Engineer: What surface does this minibinder cover on its target, a DUF721 domain-containing protein from Burkholderiales?

The target sequence is: MRPPVRSPAEGPSVPAPLSLDEAMRRSAPLAHLASMLAASRARLDVVRPLLPAPLARAVSAGPVDAESGNWVLLASSPPVAAKLRHWQPRLEAALKEAGLLPAVIRIKVQAG

The starting binder is: QEEEEEEEEEDEENQEILKAAFRALKKLMRAAKASGDDDDGIIAIIAEMIRFARNYRFVLRND

Folding the sequences together gives this model.
């Protein structure tokens, strides 16, 4: 429950021009999402350059699991997931080399 | 049984947090497009966050 901060002098005709930083200060859920994205993006930046271009285009980053520290890597189809599993030891080694621990990838299929 | 219900409540709470983030992101996207000025590529950043939020929601529902 947010405490109300009243600014009745502000007219509704002009949308509040919020910077992303200001929006994150005002929204704990948005700040949480941004932090999770940053952790996931750091991992994606390490592994994506190692993949052949068609495979790299067919994967996307999921969250880092809070309890295990495992990183979800989403495949666009079951054949893509199968190819990713072939690459998985190299990807995990690269994460370990970069210090992104525990360097465990969970591959899941998300069509669309 | 009660441990399973507690875990379900945490998952439900995480999904509510994510719904709030979606609402904030959609509002930011609408405001950015209405301004007609895309300083520093803010529309692209918001779109990336929306995509990631969608991925996160999928994992929460299917994990």

Analyst: It covers a largely hydrophobic surface running from the target's helices onto its strands, with some basic residues alongside. The binder's first helix lies against target Pro29, Leu30 and Leu33, while its second stretches from target Leu20 past Pro63 to Leu74. All structures and binding outcomes here are computed predictions, and none comes from an assay.

Engineer: What happens on changing binder phenylalanine 58 to tryptophan, in the second helix?

Analyst: It is predicted to be neutral, so phenylalanine stays. The larger ring keeps target Leu74, Val109 and Gln110 and adds Lys108, but binder Asn55 loses its hydrogen bond to the target's Ala61 backbone.

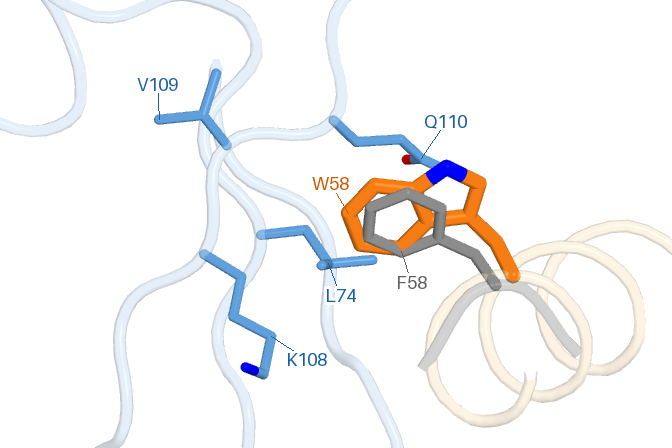
Phenylalanine 58 to tryptophan, with the old side chain gray, the new one orange, and target Leu74, Lys108, Val109 and Gln110 blue. Dashes in these pictures mark polar contacts in a single prediction; the text counts only contacts that most of the models share.

Engineer: And isoleucine 42 to glutamate, earlier in that helix?

Analyst: Predicted affinity is about the same, and the change is set aside. Isoleucine only grazes target Leu20. Glutamate rests against it and hydrogen bonds to its backbone, without evident benefit.

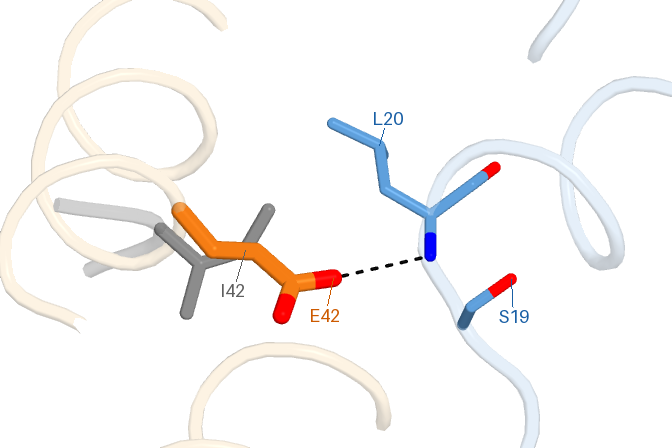
Isoleucine 42 to glutamate, beside target Ser19 and Leu20.

Engineer: What about glutamate 2 to leucine with methionine 49 to histidine?

Analyst: That is a predicted gain, and both are carried forward. Position 2 has no lasting target contact either way. In the second helix, Met49 meets target Ala34, whereas His49 also reaches Met24 and Leu37. The ring may fill that space better, though the trial doesn't isolate it.

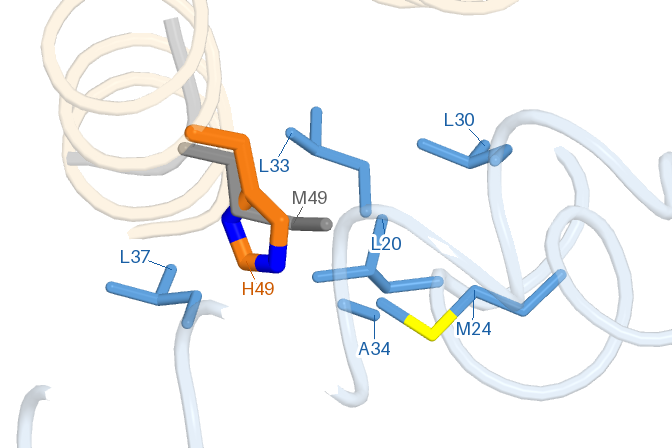
Methionine 49 to histidine, among target Met24, Ala34 and Leu37.

Engineer: On that design, how do alanine 21 to isoleucine and phenylalanine 52 to glutamate fare?

Analyst: Predicted affinity decreases sharply, and the binder can no longer be placed reliably. In the starting design, binder Ala21 lies against target Pro29 and Leu33, and Phe52 nestles among target Leu33, Met36, Leu37, Ser40, Gly62 and Pro63. Burying a charge in that mostly nonpolar pocket is probably costly, but isoleucine may contribute.

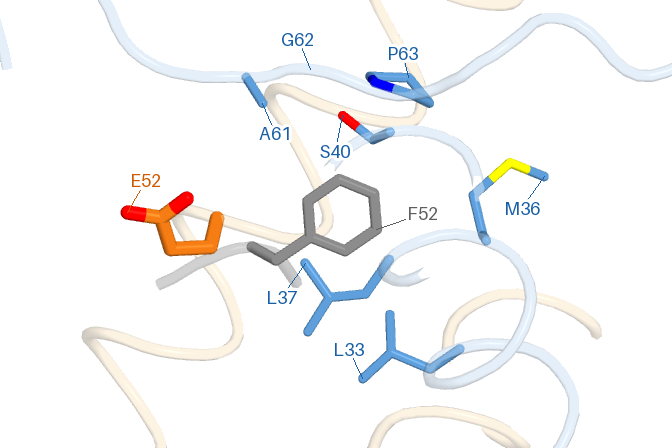
Phenylalanine 52 to glutamate, overlaid on the earlier pose near target Leu33, Met36 and Pro63.

Engineer: Tyrosine 56 to glutamine, together with aspartate 63 to asparagine?

Analyst: A large predicted loss, with no dependable binding arrangement. Binder Tyr56, in the second helix, covers target Met36 and Pro63, and the terminal Asp63 forms a salt bridge with target Arg106. Removing the ring, the charge or both could be responsible.

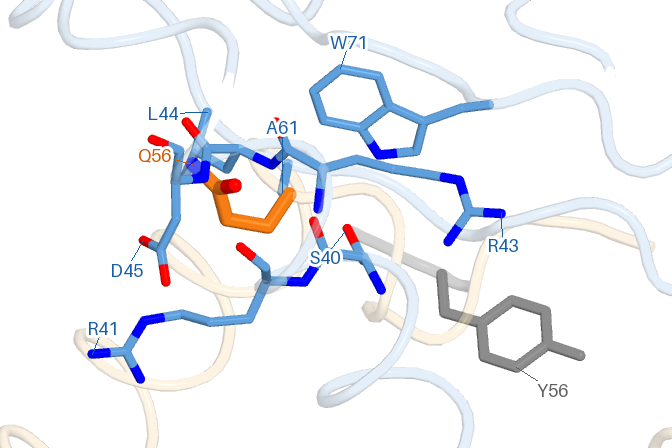
Tyrosine 56 to glutamine, superimposed on the earlier pose with target Ser40, Arg41 and Ala61.

Engineer: What comes of alanine 24 to glutamine and valine 59 to leucine, one in each helix?

Analyst: They are predicted to be strongly deleterious. Position 24 still meets target Leu30, and Leu59 adds target Leu74 and Lys108 to valine's partners, Pro63 and Val72. Despite some other new contacts, binder Phe58 loses target Leu74 and Val109, and Asn55 its bond to target Ala61. The extra bulk may displace these neighbors.

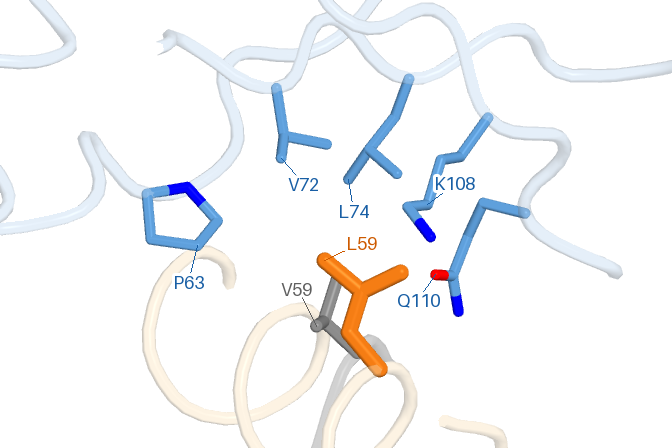
Valine 59 to leucine, with target Pro63, Val72, Leu74 and Lys108.

Engineer: And leucine 18 to methionine with alanine 21 to serine, in the first helix?

Analyst: Predicted affinity decreases greatly. Position 18 gives up a faint contact with target Leu33, and Ser21 merely brushes target Pro29 and Leu30, where alanine sits firmly against Pro29. A hydroxyl may suit this nonpolar patch poorly, although the two effects aren't separated.

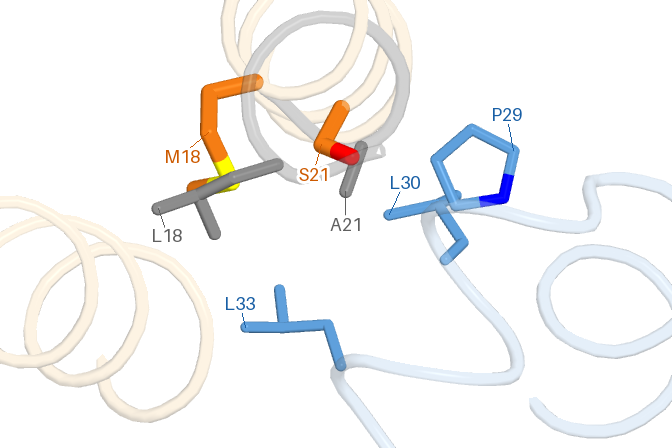
Alanine 21 to serine and leucine 18 to methionine, near target Pro29, Leu30 and Leu33.

Engineer: In the second helix, what about arginine 54 to tyrosine and valine 59 to threonine?

Analyst: The predicted loss is large. Either residue at 54 only skims target Gln110. Thr59 keeps target Pro63 but trades Val72 for Leu74, while binder Phe58 loses Leu74 and Asn55 its bond to target Ala61. Threonine is about valine's size, so polarity may be the problem.

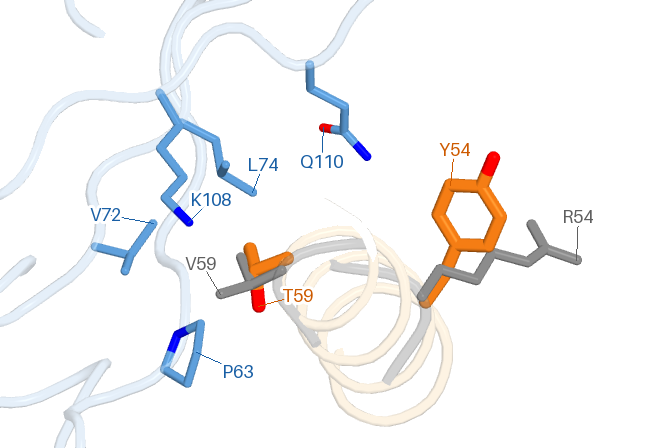
Valine 59 to threonine and arginine 54 to tyrosine, with target Pro63, Val72, Leu74 and Gln110.

Engineer: Leucine 28 to lysine, plus tyrosine 56 to aspartate?

Analyst: This pair is predicted to be highly deleterious, and no trustworthy placement emerges. Binder Leu28, in the first helix, normally touches target Ala23, and Tyr56 target Met36 and Pro63. Both changes put charge where the partners are nonpolar, so either could be at fault.

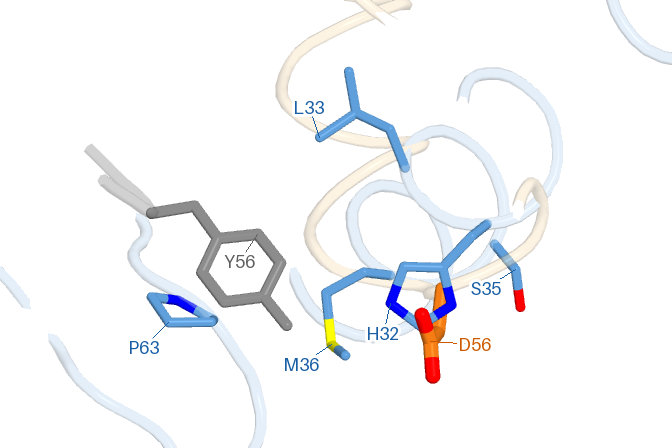
Tyrosine 56 to aspartate, laid over the earlier pose near target Met36 and Pro63.

Engineer: What does phenylalanine 52 to tryptophan do alone?

Analyst: It causes a large predicted loss and leaves the binder's position uncertain. Tryptophan is still aromatic, which suggests that phenylalanine's pocket, between the target's Leu33 to Ser40 stretch and Pro63, is selective for size and shape.

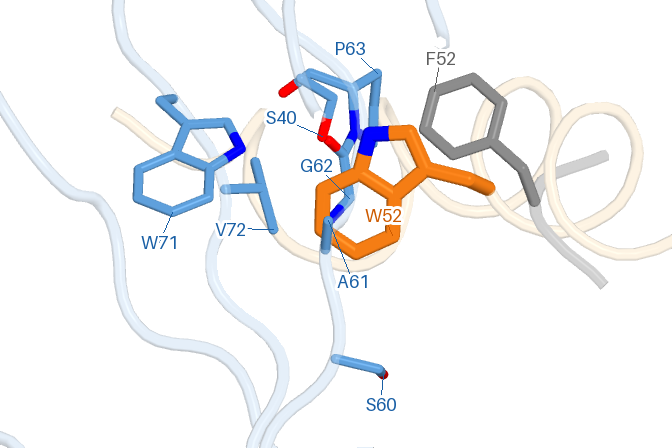
Phenylalanine 52 to tryptophan, overlaid on the earlier pose beside target Ser40, Gly62 and Pro63.

Engineer: How does isoleucine 42 to glutamate fare now that the binder carries Leu2 and His49?

Analyst: Predicted affinity increases, making this the best design so far. Ile42 has no stable contact here, whereas Glu42 leans on target Leu20, presumably through its nonpolar stem. Binder Ile46 joins it there, while Leu28 leaves target Ala23. The same change was neutral earlier, so its value appears to depend on the surrounding sequence.

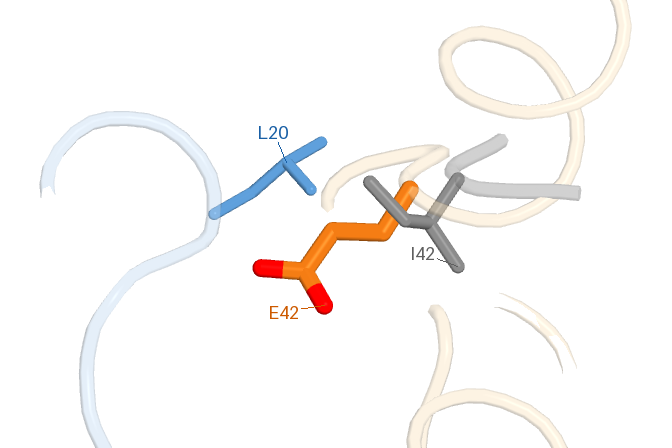
Isoleucine 42 to glutamate, next to target Leu20.

Engineer: And glutamine 1 to serine with tyrosine 56 to threonine?

Analyst: Predicted affinity decreases steeply. The binder's first residue engages nothing consistently in either form. Thr56 loses target Met36 and scarcely reaches Pro63, and binder Ile17 loses target His32. Every replacement of Tyr56 tried points to a need for its broad ring, though each comes with another change.

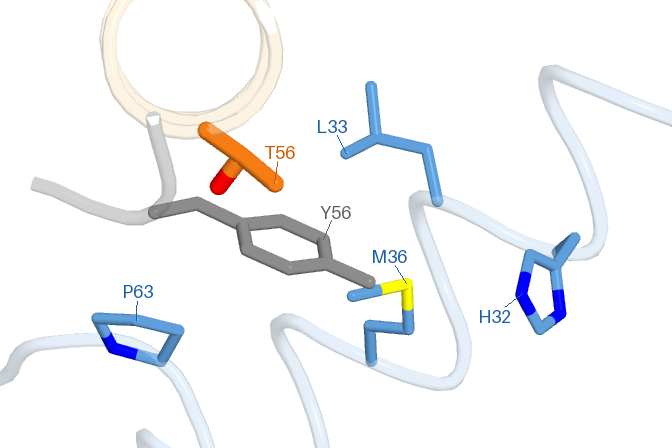
Tyrosine 56 to threonine, with target His32, Met36 and Pro63.

Engineer: What about phenylalanine 58 to tyrosine and aspartate 63 to valine?

Analyst: Together they give a predicted loss. Tyr58 retains phenylalanine's contacts and adds a hydrogen bond to the target's Val109 backbone. Val63, however, gives up aspartate's salt bridges to target Arg106 and Lys108, and hardly meets the lysine. Losing that charge pairing plausibly outweighs the new bond.

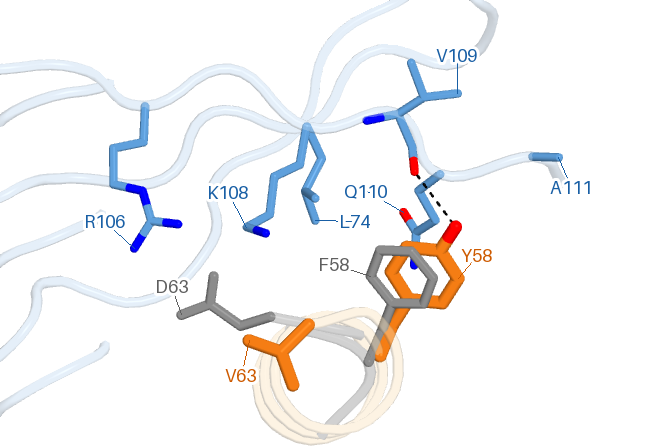
Phenylalanine 58 to tyrosine and aspartate 63 to valine, near target Arg106, Lys108 and Val109.

Engineer: Glutamate 8 to arginine, along with phenylalanine 58 to tryptophan?

Analyst: The combination is predicted to be neutral and isn't kept. Position 8, in the first helix, remains outside the interface. Trp58 again adds target Lys108, so this site seems to accept a larger ring without rewarding it.

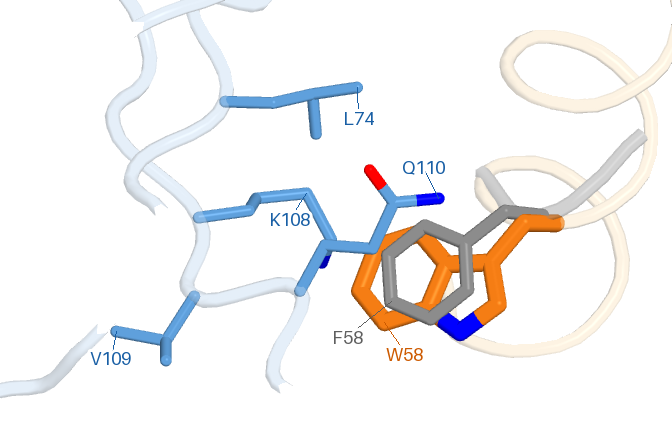
Phenylalanine 58 to tryptophan, beside target Leu74, Lys108, Val109 and Gln110.

Engineer: What comes of isoleucine 17 to glutamate and alanine 21 to methionine, in the first helix?

Analyst: They are predicted to be beneficial, and both enter the best design so far. Ile17 contacts target Pro29 and His32; Glu17 lets go of the proline but stays against the histidine and hydrogen bonds to it. Met21 spans target Pro29 and Leu33, where alanine in this background reaches only Pro29. Binder Leu28 also gains target Met24, and Glu48 settles against target Arg41. The polar bond and the flexible nonpolar chain may both help.

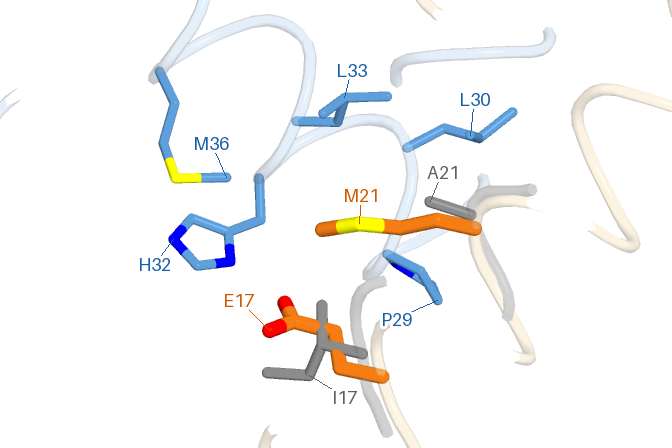
Alanine 21 to methionine and isoleucine 17 to glutamate, with target Pro29, His32 and Leu33.

Engineer: And methionine 29 to lysine, further along that helix?

Analyst: Predicted affinity is essentially unchanged, so methionine stays. Neither side chain holds a target contact. Binder Glu48 loses its close fit against target Arg41, and Asn55 a hydrogen bond to target Gln110, apparently at little cost.

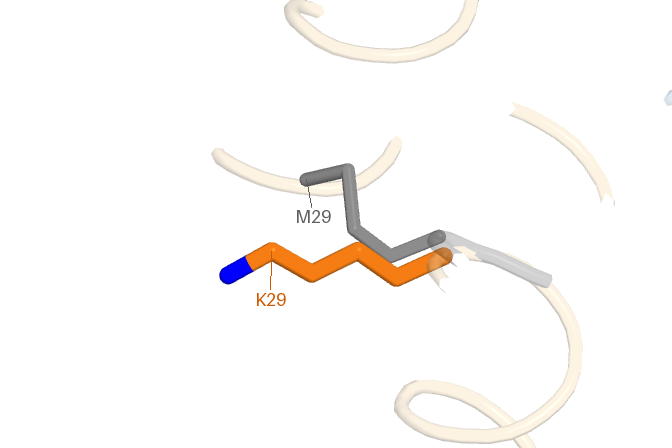
Methionine 29 to lysine, with no target residue near enough to draw.

Engineer: How about glutamine 1 to serine with alanine 24 to valine?

Analyst: That brings a predicted loss. Position 1 still has no regular partner. Binder Ala24 fits against target Leu30, but valine only grazes it and target Ala23. Binder Leu28 shifts from target Met24 to target Leu18, and Glu17 and Glu42 no longer rest against target His32 and Leu20, respectively. The branched side chain may prop the helix away.

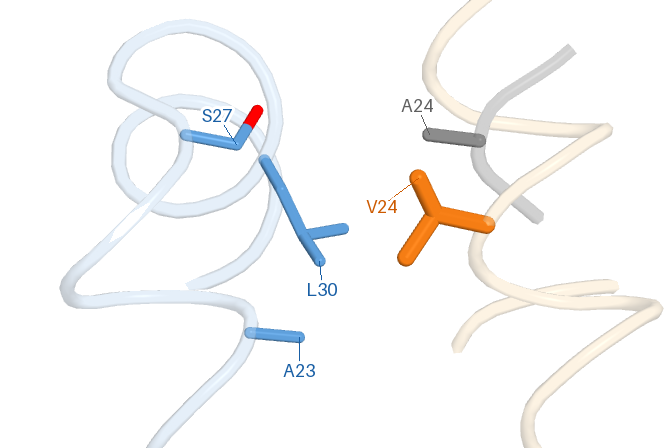
Alanine 24 to valine, near target Ala23, Ser27 and Leu30.

Engineer: Which design is best overall?

Analyst: The one carrying Leu2, Glu17, Met21, Glu42 and His49. It shows a large predicted gain over the start, and its interface is modelled with confidence.

Its sequence is: QLEEEEEEEEDEENQEELKAMFRALKKLMRAAKASGDDDDGEIAIIAEHIRFARNYRFVLRND

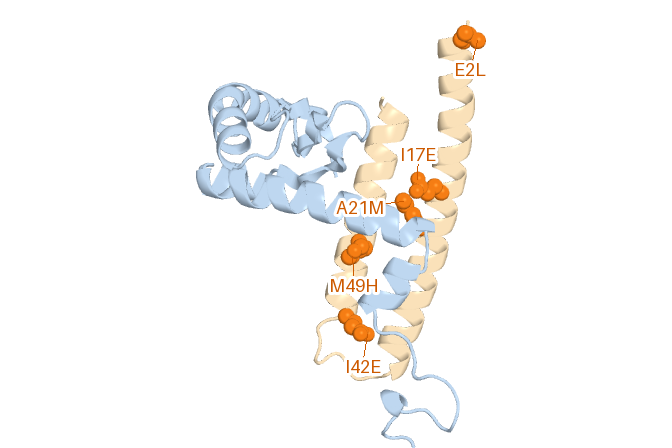
The whole final complex, with the target pale blue, the binder pale orange and side chains that differ from the start as orange spheres.

Engineer: So what does this target want from a binder?

Analyst: The predictions favor a closely fitted nonpolar core on the binder's second helix: Phe52 in the pocket between target Leu33 and Pro63, Tyr56 over target Met36, Val59 against target Val72, and an aromatic ring at 58 by target Leu74. Against the target's helices, they favor a small Ala24, a flexible nonpolar Met21 and the ring of His49.

Around that core, they favor acidic binder residues: Glu17 at target His32, Glu42 at target Leu20 and Asp63 at target Arg106. Binder Glu48 pairs with target Arg41, and Asn55 with the target's Ala61 backbone, though neither is varied.

They disfavor charge or a larger ring at binder position 52, smaller polar residues at 56, extra bulk at 24, leucine or threonine at 59, serine at 21 and losing the charge at 63. Most of these preferences are inferred from paired changes, so the firmest is to keep phenylalanine over tryptophan at 52.